# Designing against a response regulator, one swap at a time

The patch of target this binder covers has two characters. One stretch is a helix that begins with a cluster of acidic residues, then turns greasy and basic further along. Beside it lies a loop with a proline and a leucine exposed. The target is a response regulator from Nocardioides sp., one of a family of bacterial signalling proteins, and the binder is a small helical protein of 89 residues.

Target sequence: MTPASTPLRFLVVDDDEDMREVLVRVVERMGHAVDQASDGAKAVEALARRSYDVMLLDLSMPRMTGEDVLRWLRRHPQSAAGVRVIVVSAWAESRVNALTALGVDAVLPKPLLAEQLRELLEGRARSESA

Starting binder sequence: MRRFSRRFRRAAKRFAKALKEAAEKGEKVINEEIEKAAEQLVEAYKEDKKRNPEVVRIVFKTMTKVLNEGEIDFKEAAEILATILELAE

A model of the two together, with the target as the first chain:
Amino acid sequence: MTPASTPLRFLVVDDDEDMREVLVRVVERMGHAVDQASDGAKAVEALARRSYDVMLLDLSMPRMTGEDVLRWLRRHPQSAAGVRVIVVSAWAESRVNALTALGVDAVLPKPLLAEQLRELLEGRARSESA
Amino acid sequence: MRRFSRRFRRAAKRFAKALKEAAEKGEKVINEEIEKAAEQLVEAYKEDKKRNPEVVRIVFKTMTKVLNEGEIDFKEAAEILATILELAE
């Protein structure tokens, strides 16, 4: 066991309740706290109210899209501070550069695998130390 | 139960087949073929969710258990998917 890491607080944003449950289950199995947002408006409301370590963000949401949430964060740096933004997408491979320009820290495929998320989180922590 | 789209049916069949083959080899950890089939389900499911929301939910819960080590036996998961595919015929 590596008890050195404190449980993180995640915000999982996806309008599809079945996919949101998939993501929540992965996060909870890794021992982290998770809040859910079923749309972009609820996501920005949550971001305004609470500090999160990681946001798992779906882009394809009606009305207020994941890109709209990213633009909101760029306009609200106090809410964006310290939040690692990970886009989880079925079409991740072709959009990485555009998403990086919007401030996305990583893009992972759906369905999210615990090992992929763990490697990303552990790699980021080691990189910060070096 | 309404019929699945061809895209979703193909992805679900691929997933069930990959699970069955892994189980026959005694594998208990997801492999690349299982992973690819799960990705195809995720790419294909939204239209079918509109038509068969309860069935898509069962498929997704099964997929979730497969992807979280030890939650379901691969043979059992394949049987659930095969049953669902037969009922949607």

Every structure and every outcome below is computed; none has been measured in a laboratory.

On the target, the acidic cluster is D16, E17 and D18. M19, V22 and V26 supply the greasy part of the helix, with R25 and R29 between and beyond them. The loop offers K110, P111 and L113. In the starting model, the binder's K49 and R57 pair with the acids, its V42, M63 and L67 press on the loop, and its E71 pairs with the two arginines. Each step below makes a swap in the current baseline, the best design so far.

## Step 1: N68Y

The baseline is the starting design. N68 sits on the binder's helix 3, where it only grazes the target's R25, V26 and R29. The swap puts a large aromatic tyrosine there. Tell me whether the N68Y variant is predicted to gain or lose affinity for the target.

Result: It is predicted to lose affinity. The model finds no dependable placement for Y68. A likely reason is size: the ring may be too bulky for the space asparagine filled. The baseline stays as it was.

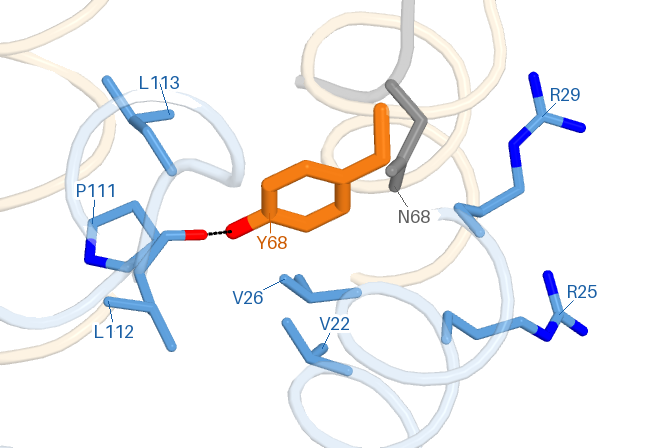
Close-up of N68Y, with the old side chain in gray, the new one in orange, and the target's V22, R25, V26, R29, P111, L112 and L113 in blue. The close-ups each come from a single predicted structure, whose polar contacts are dashed; the text goes by what most predictions agree on, which may be fewer bonds.

## Step 2: E39K and T64K

Two swaps arrive together on the starting design. E39, on helix 2, lies at the fringe of the target's P109, K110 and P111. T64, on helix 3, rests against the target's R25. Both become lysine. Weaker or stronger, by prediction: the binder with E39K and T64K?

Result: Much weaker, by prediction. Neither lysine gets a reliable position. Both swaps bring positive charge near a basic target residue, K110 or R25, so repulsion is a plausible cause, though the pair can't be pulled apart. The baseline is unchanged.

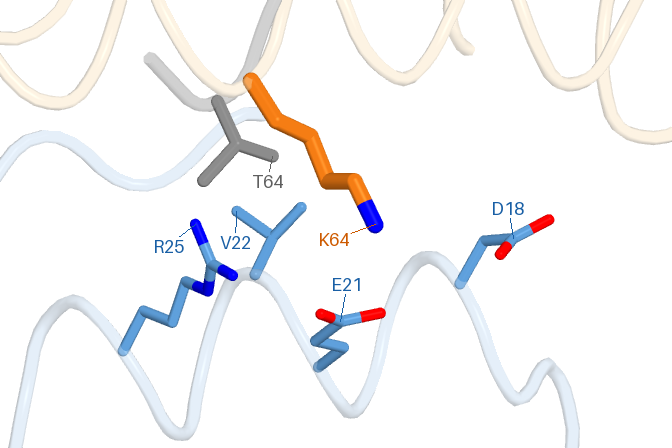
Close-up of T64K, with the target's D18, E21, V22 and R25.

## Step 3: R57S and E71D

Still on the starting design, R57 on helix 3 forms salt bridges with the target's E17 and D18. E71, in a loop, does the same with the target's R25 and R29. The swaps make the first a small serine and the second an aspartate, which keeps the charge on a shorter side chain. Are R57S and E71D together likely to strengthen predicted binding?

Result: No, they probably weaken it. Neither new residue is placed with confidence. Both are shorter than what they replace, which may leave them short of their partners, but the step doesn't show which swap matters more. The baseline holds.

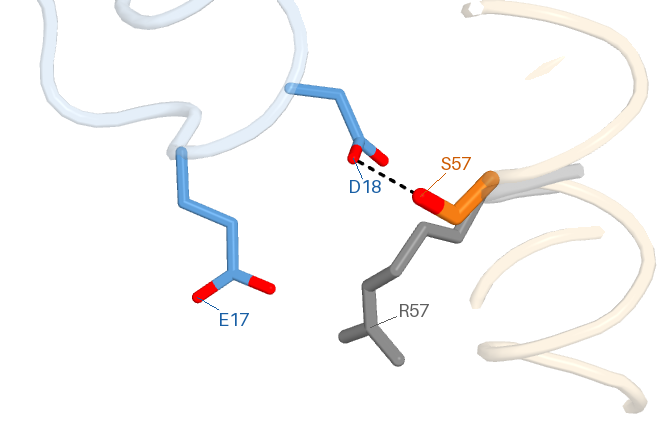
Close-up of R57S, with the target's E17 and D18.

## Step 4: Y45F

On the starting design, Y45 of helix 2 hydrogen-bonds to the target's D16 and rests against it. Phenylalanine keeps the ring and drops the hydroxyl. What's the likely effect of Y45F on predicted binding?

Result: Likely no real change. F45 leans on the target's D18 instead. Elsewhere the binder's K46 gains a salt bridge with D15 and N68 gains hydrogen bonds to the target backbone, while T64, L67 and E71 each lose a contact. The kept ring and these exchanges may offset the lost hydrogen bond. The baseline remains the starting design.

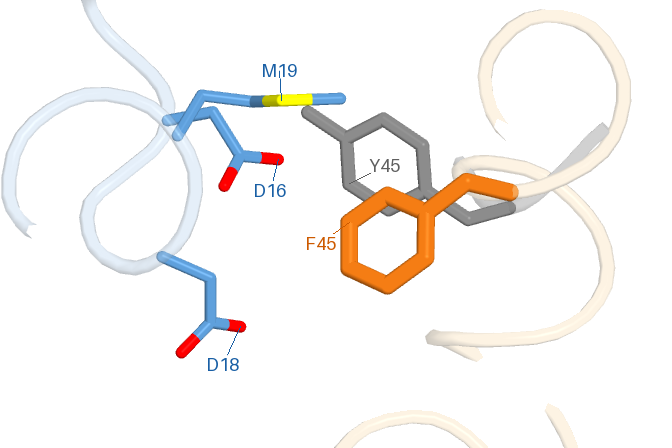
Close-up of Y45F, with the target's D16, D18 and M19.

## Step 5: E71K

E71 comes up alone this time, again on the starting design, where it pairs with the target's R25 and R29. The swap reverses its charge. Is it true that E71K would leave predicted binding to the target unaffected?

Result: No, binding would be expected to drop. K71 has no trustworthy position in the model. The probable reason is charge: a lysine facing two arginines meets repulsion where glutamate found attraction. The baseline is kept.

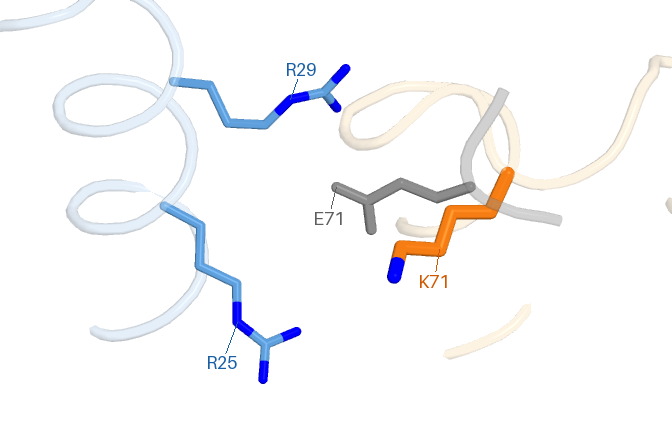
Close-up of E71K, with the target's R25 and R29.

## Step 6: L67K

L67, on helix 3 of the starting design, presses against the target's P111 and L113. The swap replaces this greasy side chain with a charged one. Tell me whether the L67K variant is predicted to gain or lose affinity for the target.

Result: It is predicted to lose a great deal of affinity. K67 isn't confidently placed. Proline and leucine offer nothing to pair with a positive charge, so the loss of a greasy partner probably hurts here. The baseline doesn't move.

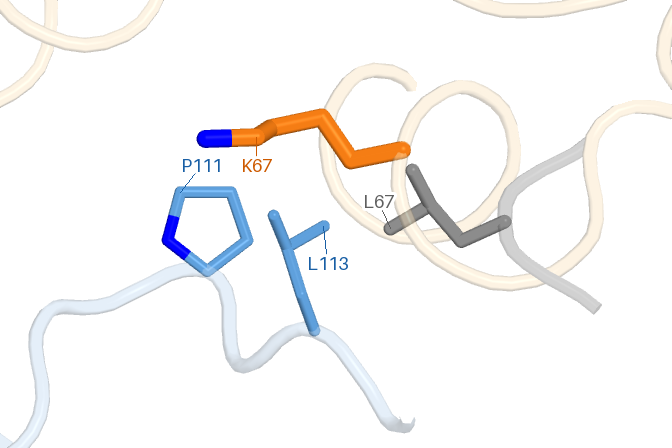
Close-up of L67K, with the target's P111 and L113.

## Step 7: Y45F and N68G

Y45F returns on the starting design, now alongside N68G. Y45 bonds to the target's D16, and N68 grazes R25, V26 and R29. Glycine has no side chain at all. Weaker or stronger, by prediction: the binder with both swaps?

Result: Much weaker, by prediction. Neither residue has a clear pose. Since Y45F alone made little difference to this same baseline, suspicion falls on N68G, or on the two in combination. Glycine leaves nothing to touch the target and tends to loosen a helix. The baseline stands.

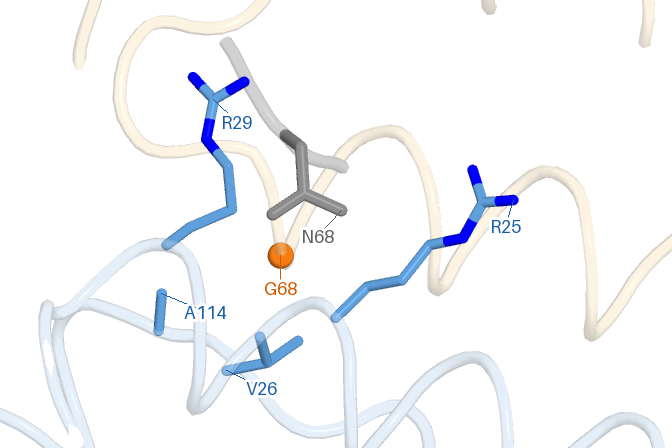
Close-up of N68G, with the target's R25, V26, R29 and A114.

## Step 8: E35K

E35, on helix 2 of the starting design, rests on the target's L113. The swap turns its negative charge positive. Is E35K likely to strengthen predicted binding?

Result: Yes, likely. Yet K35 keeps no lasting contact with the target. N68 gains side-chain hydrogen bonds to the backbone of the target's L112 and A114, and E69 gains a salt bridge with R25, while I30, T64 and L67 each lose a contact. These mixed changes don't clearly explain the gain. The design with E35K becomes the baseline.

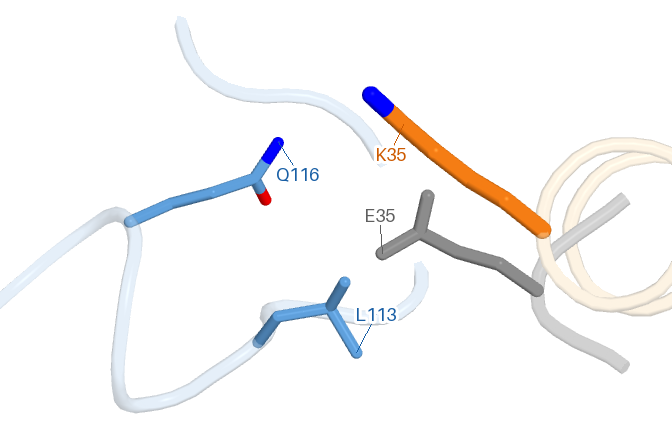
Close-up of E35K, with the target's L113 and Q116.

## Step 9: N68Y on the E35K design

In the new baseline, N68 touches the target's V26 and hydrogen-bonds to the backbone of L112 and A114. Tyrosine is tried here again. What's the likely effect of N68Y on predicted binding?

Result: Likely a large loss in binding. Again the model can't settle Y68. Bulk remains the likely problem, and this time asparagine's hydrogen bonds are at stake too. The baseline keeps N68.

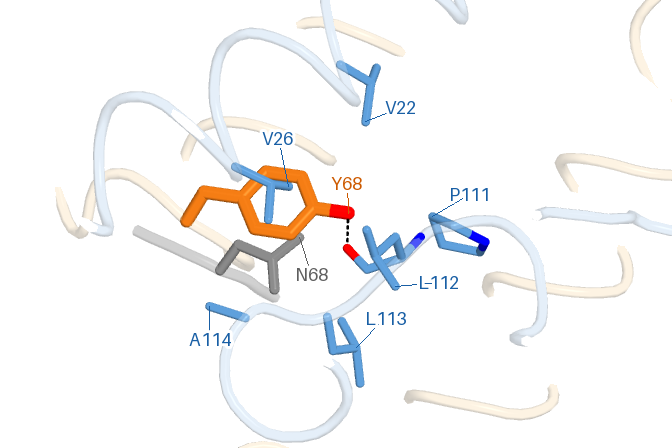
Close-up of N68Y in the E35K design, with the target's V22, V26, P111, L112, L113 and A114.

## Step 10: Y45F on the E35K design

Y45 still bonds to the target's D16 in this baseline, and the swap again removes its hydroxyl. Is it true that Y45F would leave predicted binding to the target unaffected?

Result: Yes, essentially unaffected, by prediction. F45 now rests on the target's D18 and M19, and the binder's F60 picks up V22. New greasy contact may make up for the missing hydrogen bond. The baseline keeps Y45.

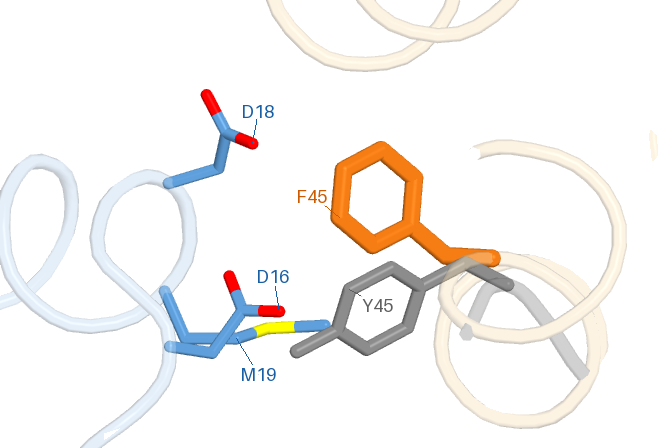
Close-up of Y45F in the E35K design, with the target's D16, D18 and M19.

## Step 11: E54G

E54 is on helix 3 of the same baseline and has no lasting contact with the target. The swap removes its side chain. Tell me whether the E54G variant is predicted to gain or lose affinity for the target.

Result: Neither; predicted affinity is about the same. G54 doesn't touch the target either, which fits the flat outcome. Small shifts appear elsewhere, with Y45 bonding to D18 and F60 reaching V22. The baseline is retained.

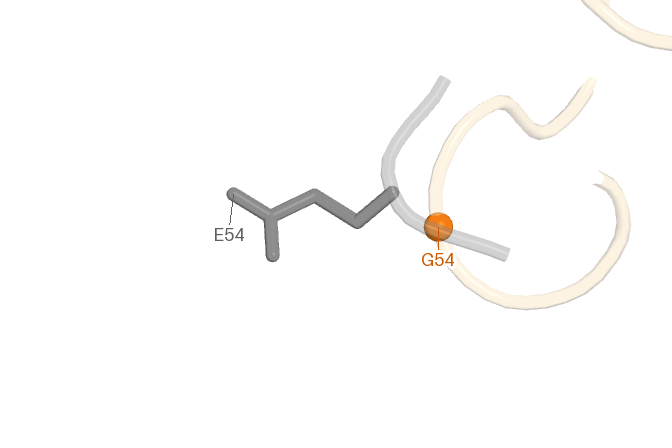
Close-up of E54G, with no target residue close enough to be drawn.

## Step 12: T64I

T64 in this baseline only brushes the target's V22 and R25. Isoleucine is larger and greasier. Weaker or stronger, by prediction: the binder with T64I?

Result: Neither, by prediction. I64 does rest on V22, I30 meets L113, and E39 meets P109. But Y45 trades its bond to D16 for one to D18, and E69 loses its backbone hydrogen bond to R29. The gains and losses may cancel. T64 stays in the baseline.

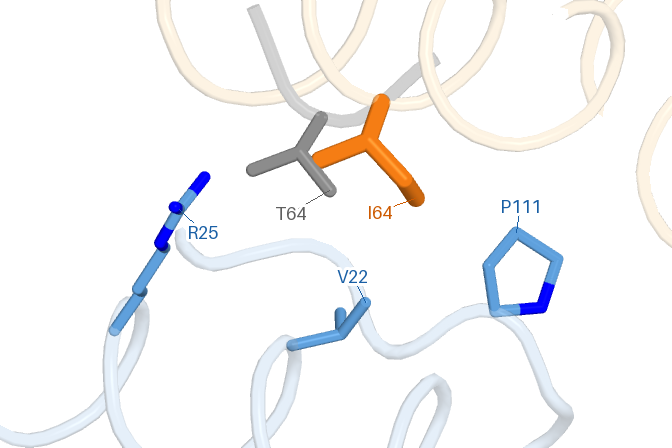
Close-up of T64I, with the target's V22, R25 and P111.

## Step 13: R57L

R57 forms a salt bridge with the target's D18 in this baseline. Leucine gives up the charge but keeps some bulk. Is R57L likely to strengthen predicted binding?

Result: No, probably neutral. L57 still touches D18, and the binder's K46 gains a salt bridge with D15, which may make up for the lost charge pair. Y45 shifts from D16 to D18, I30 gains L113, and E69 leaves R29. The baseline keeps R57.

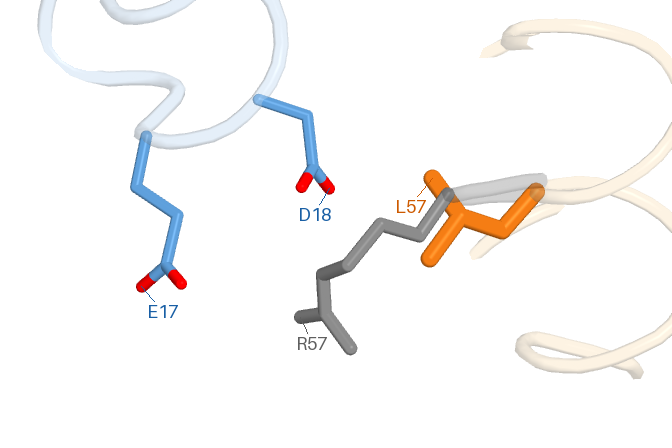
Close-up of R57L, with the target's E17 and D18.

## Step 14: K35M

K35, brought in by an earlier swap, has no lasting contact with the target. Methionine is uncharged and greasy. What's the likely effect of K35M on predicted binding?

Result: Likely no real change. M35 does settle on the target's P111 and L113, but that contact brings no predicted gain. Perhaps at this position losing the original glutamate matters more than which of these two replaces it. The baseline keeps K35.

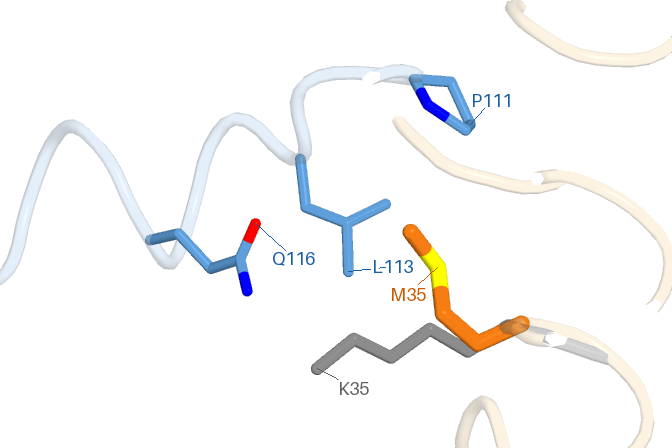
Close-up of K35M, with the target's P111, L113 and Q116.

## Step 15: V29R and T83S

Two swaps come together on the same baseline. V29 lies in a loop and T83 on helix 4, and neither has a lasting contact with the target. Is it true that V29R and T83S would leave predicted binding to the target unaffected?

Result: No, binding would be expected to rise. Neither R29 nor S83 of the binder makes a lasting contact, so the interface doesn't explain the gain, and the two can't be credited separately. Both join the baseline.

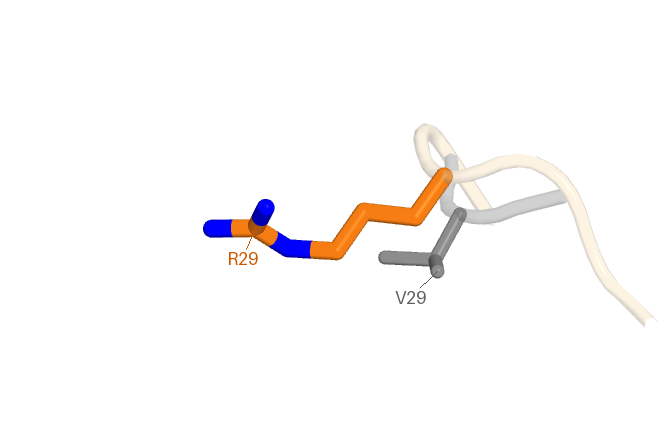
Close-up of V29R, with no target residue close enough to be drawn.

## Step 16: N68L

N68 in this baseline touches the target's V26 and bonds to the backbone of L112 and A114. Leucine can't make those side-chain hydrogen bonds, but it is greasy. Tell me whether the N68L variant is predicted to gain or lose affinity for the target.

Result: It is predicted to gain affinity. L68 lies against the target's R25, V26 and R29, and its own backbone hydrogen-bonds to R29. E39, T64 and L67 gain contacts, while E69 loses its hold on R25 and R29. Greasy contact with V26 probably helps. N68L enters the baseline.

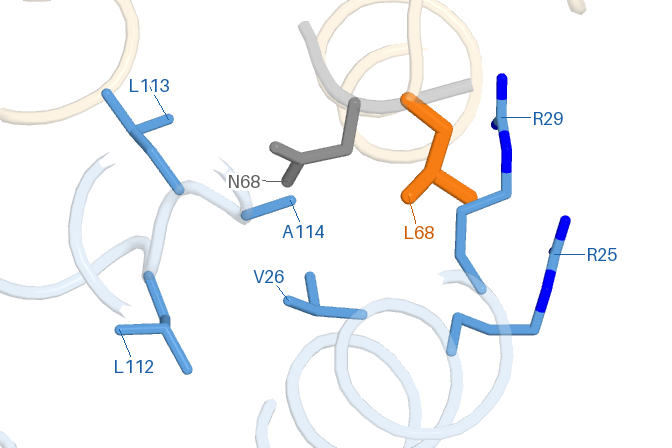
Close-up of N68L, with the target's R25, V26, R29, L112, L113 and A114.

## Step 17: V42A and L68Y

In the updated baseline, V42 on helix 2 presses on the target's M19, K110 and P111, and L68 covers R25, V26 and R29. The swaps shrink the first and make the second aromatic. Weaker or stronger, by prediction: the binder with V42A and L68Y?

Result: Much weaker, by prediction. Neither residue is placed dependably. Alanine offers less greasy surface, and tyrosine may again be too large, but the shares can't be divided. The baseline is untouched.

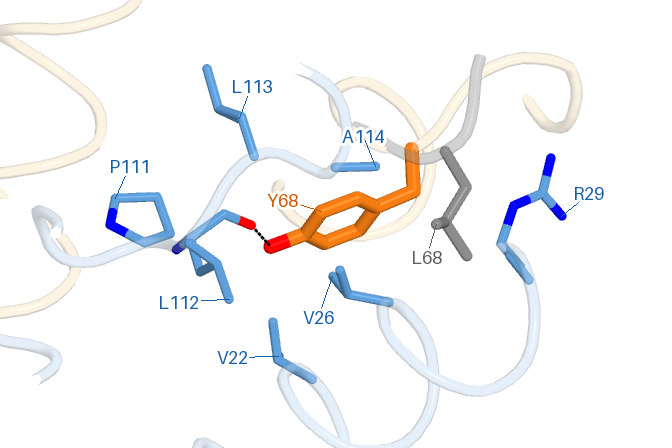
Close-up of L68Y, with the target's V22, V26, R29, P111, L112, L113 and A114.

## Step 18: T64V

T64 now rests on the target's R25. Valine is similar in size but has no hydroxyl. Is T64V likely to strengthen predicted binding?

Result: No, it probably weakens it. V64 touches both V22 and R25, one more residue than threonine did, so the contacts don't explain the loss. T64 remains in the baseline.

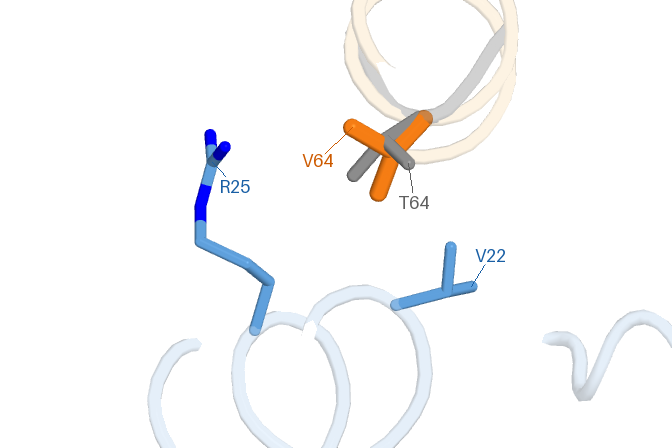
Close-up of T64V, with the target's V22 and R25.

## Step 19: E43K

E43, on helix 2 of this baseline, just skims the target's A90. The swap makes it a longer, positively charged lysine. What's the likely effect of E43K on predicted binding?

Result: Likely a gain in binding. K43 now rests firmly on A90, and the extra length may be what allows it. E43K joins the baseline.

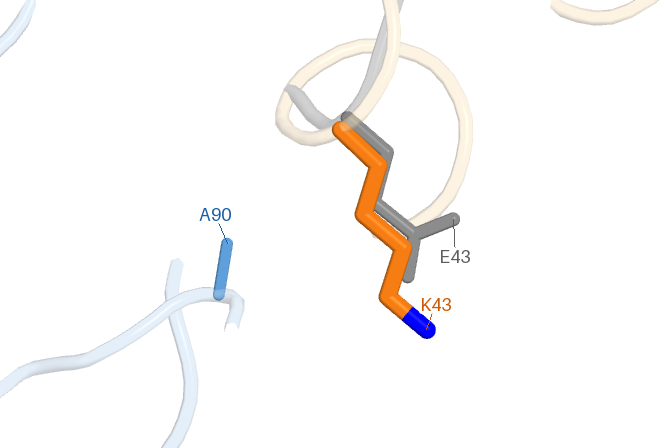
Close-up of E43K, with the target's A90.

## The final design

The best design carries V29R, E35K, E43K, N68L and T83S. It is predicted to bind far better than the start, and its interface is modelled with confidence.

Final binder sequence: MRRFSRRFRRAAKRFAKALKEAAEKGEKRINEEIKKAAEQLVKAYKEDKKRNPEVVRIVFKTMTKVLLEGEIDFKEAAEILASILELAE

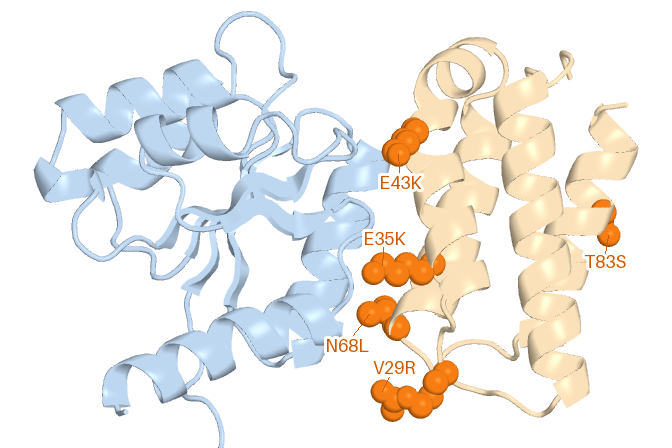
The whole final complex, with the target in pale blue, the binder in pale orange, and the side chains that differ from the start as orange spheres.

## What this target wants from a binder

The predictions favor greasy side chains facing the target's P111 and L113. Binder position 67 shows this most clearly, since lysine there costs a great deal. V42 and M63 press on the same loop, though V42 was tested only alongside another swap and M63 not at all.

Position 68, facing R25, V26 and R29, favors a mid-sized greasy residue. Leucine improves on asparagine, tyrosine fares badly each time, and glycine looks poor, though it was tried only in company.

Near R25 and R29, position 71 favors glutamate over lysine. The shorter aspartate remains uncertain because it came with another swap. Opposite D16, E17 and D18, the binder's K49 supplies matching positive charge but was never tested. Position 57 accepts arginine or leucine about equally, and position 45 accepts tyrosine or phenylalanine.

Position 64 is best left as threonine: isoleucine adds nothing and valine costs something. At position 35, lysine is favored over glutamate, and methionine does as well as lysine. At position 43, lysine is favored for its contact with A90.

What to avoid, then, is positive charge against the arginines or the greasy loop, and an oversized ring at 68. The gain from V29R with T83S is a reminder that contacts alone don't account for every prediction.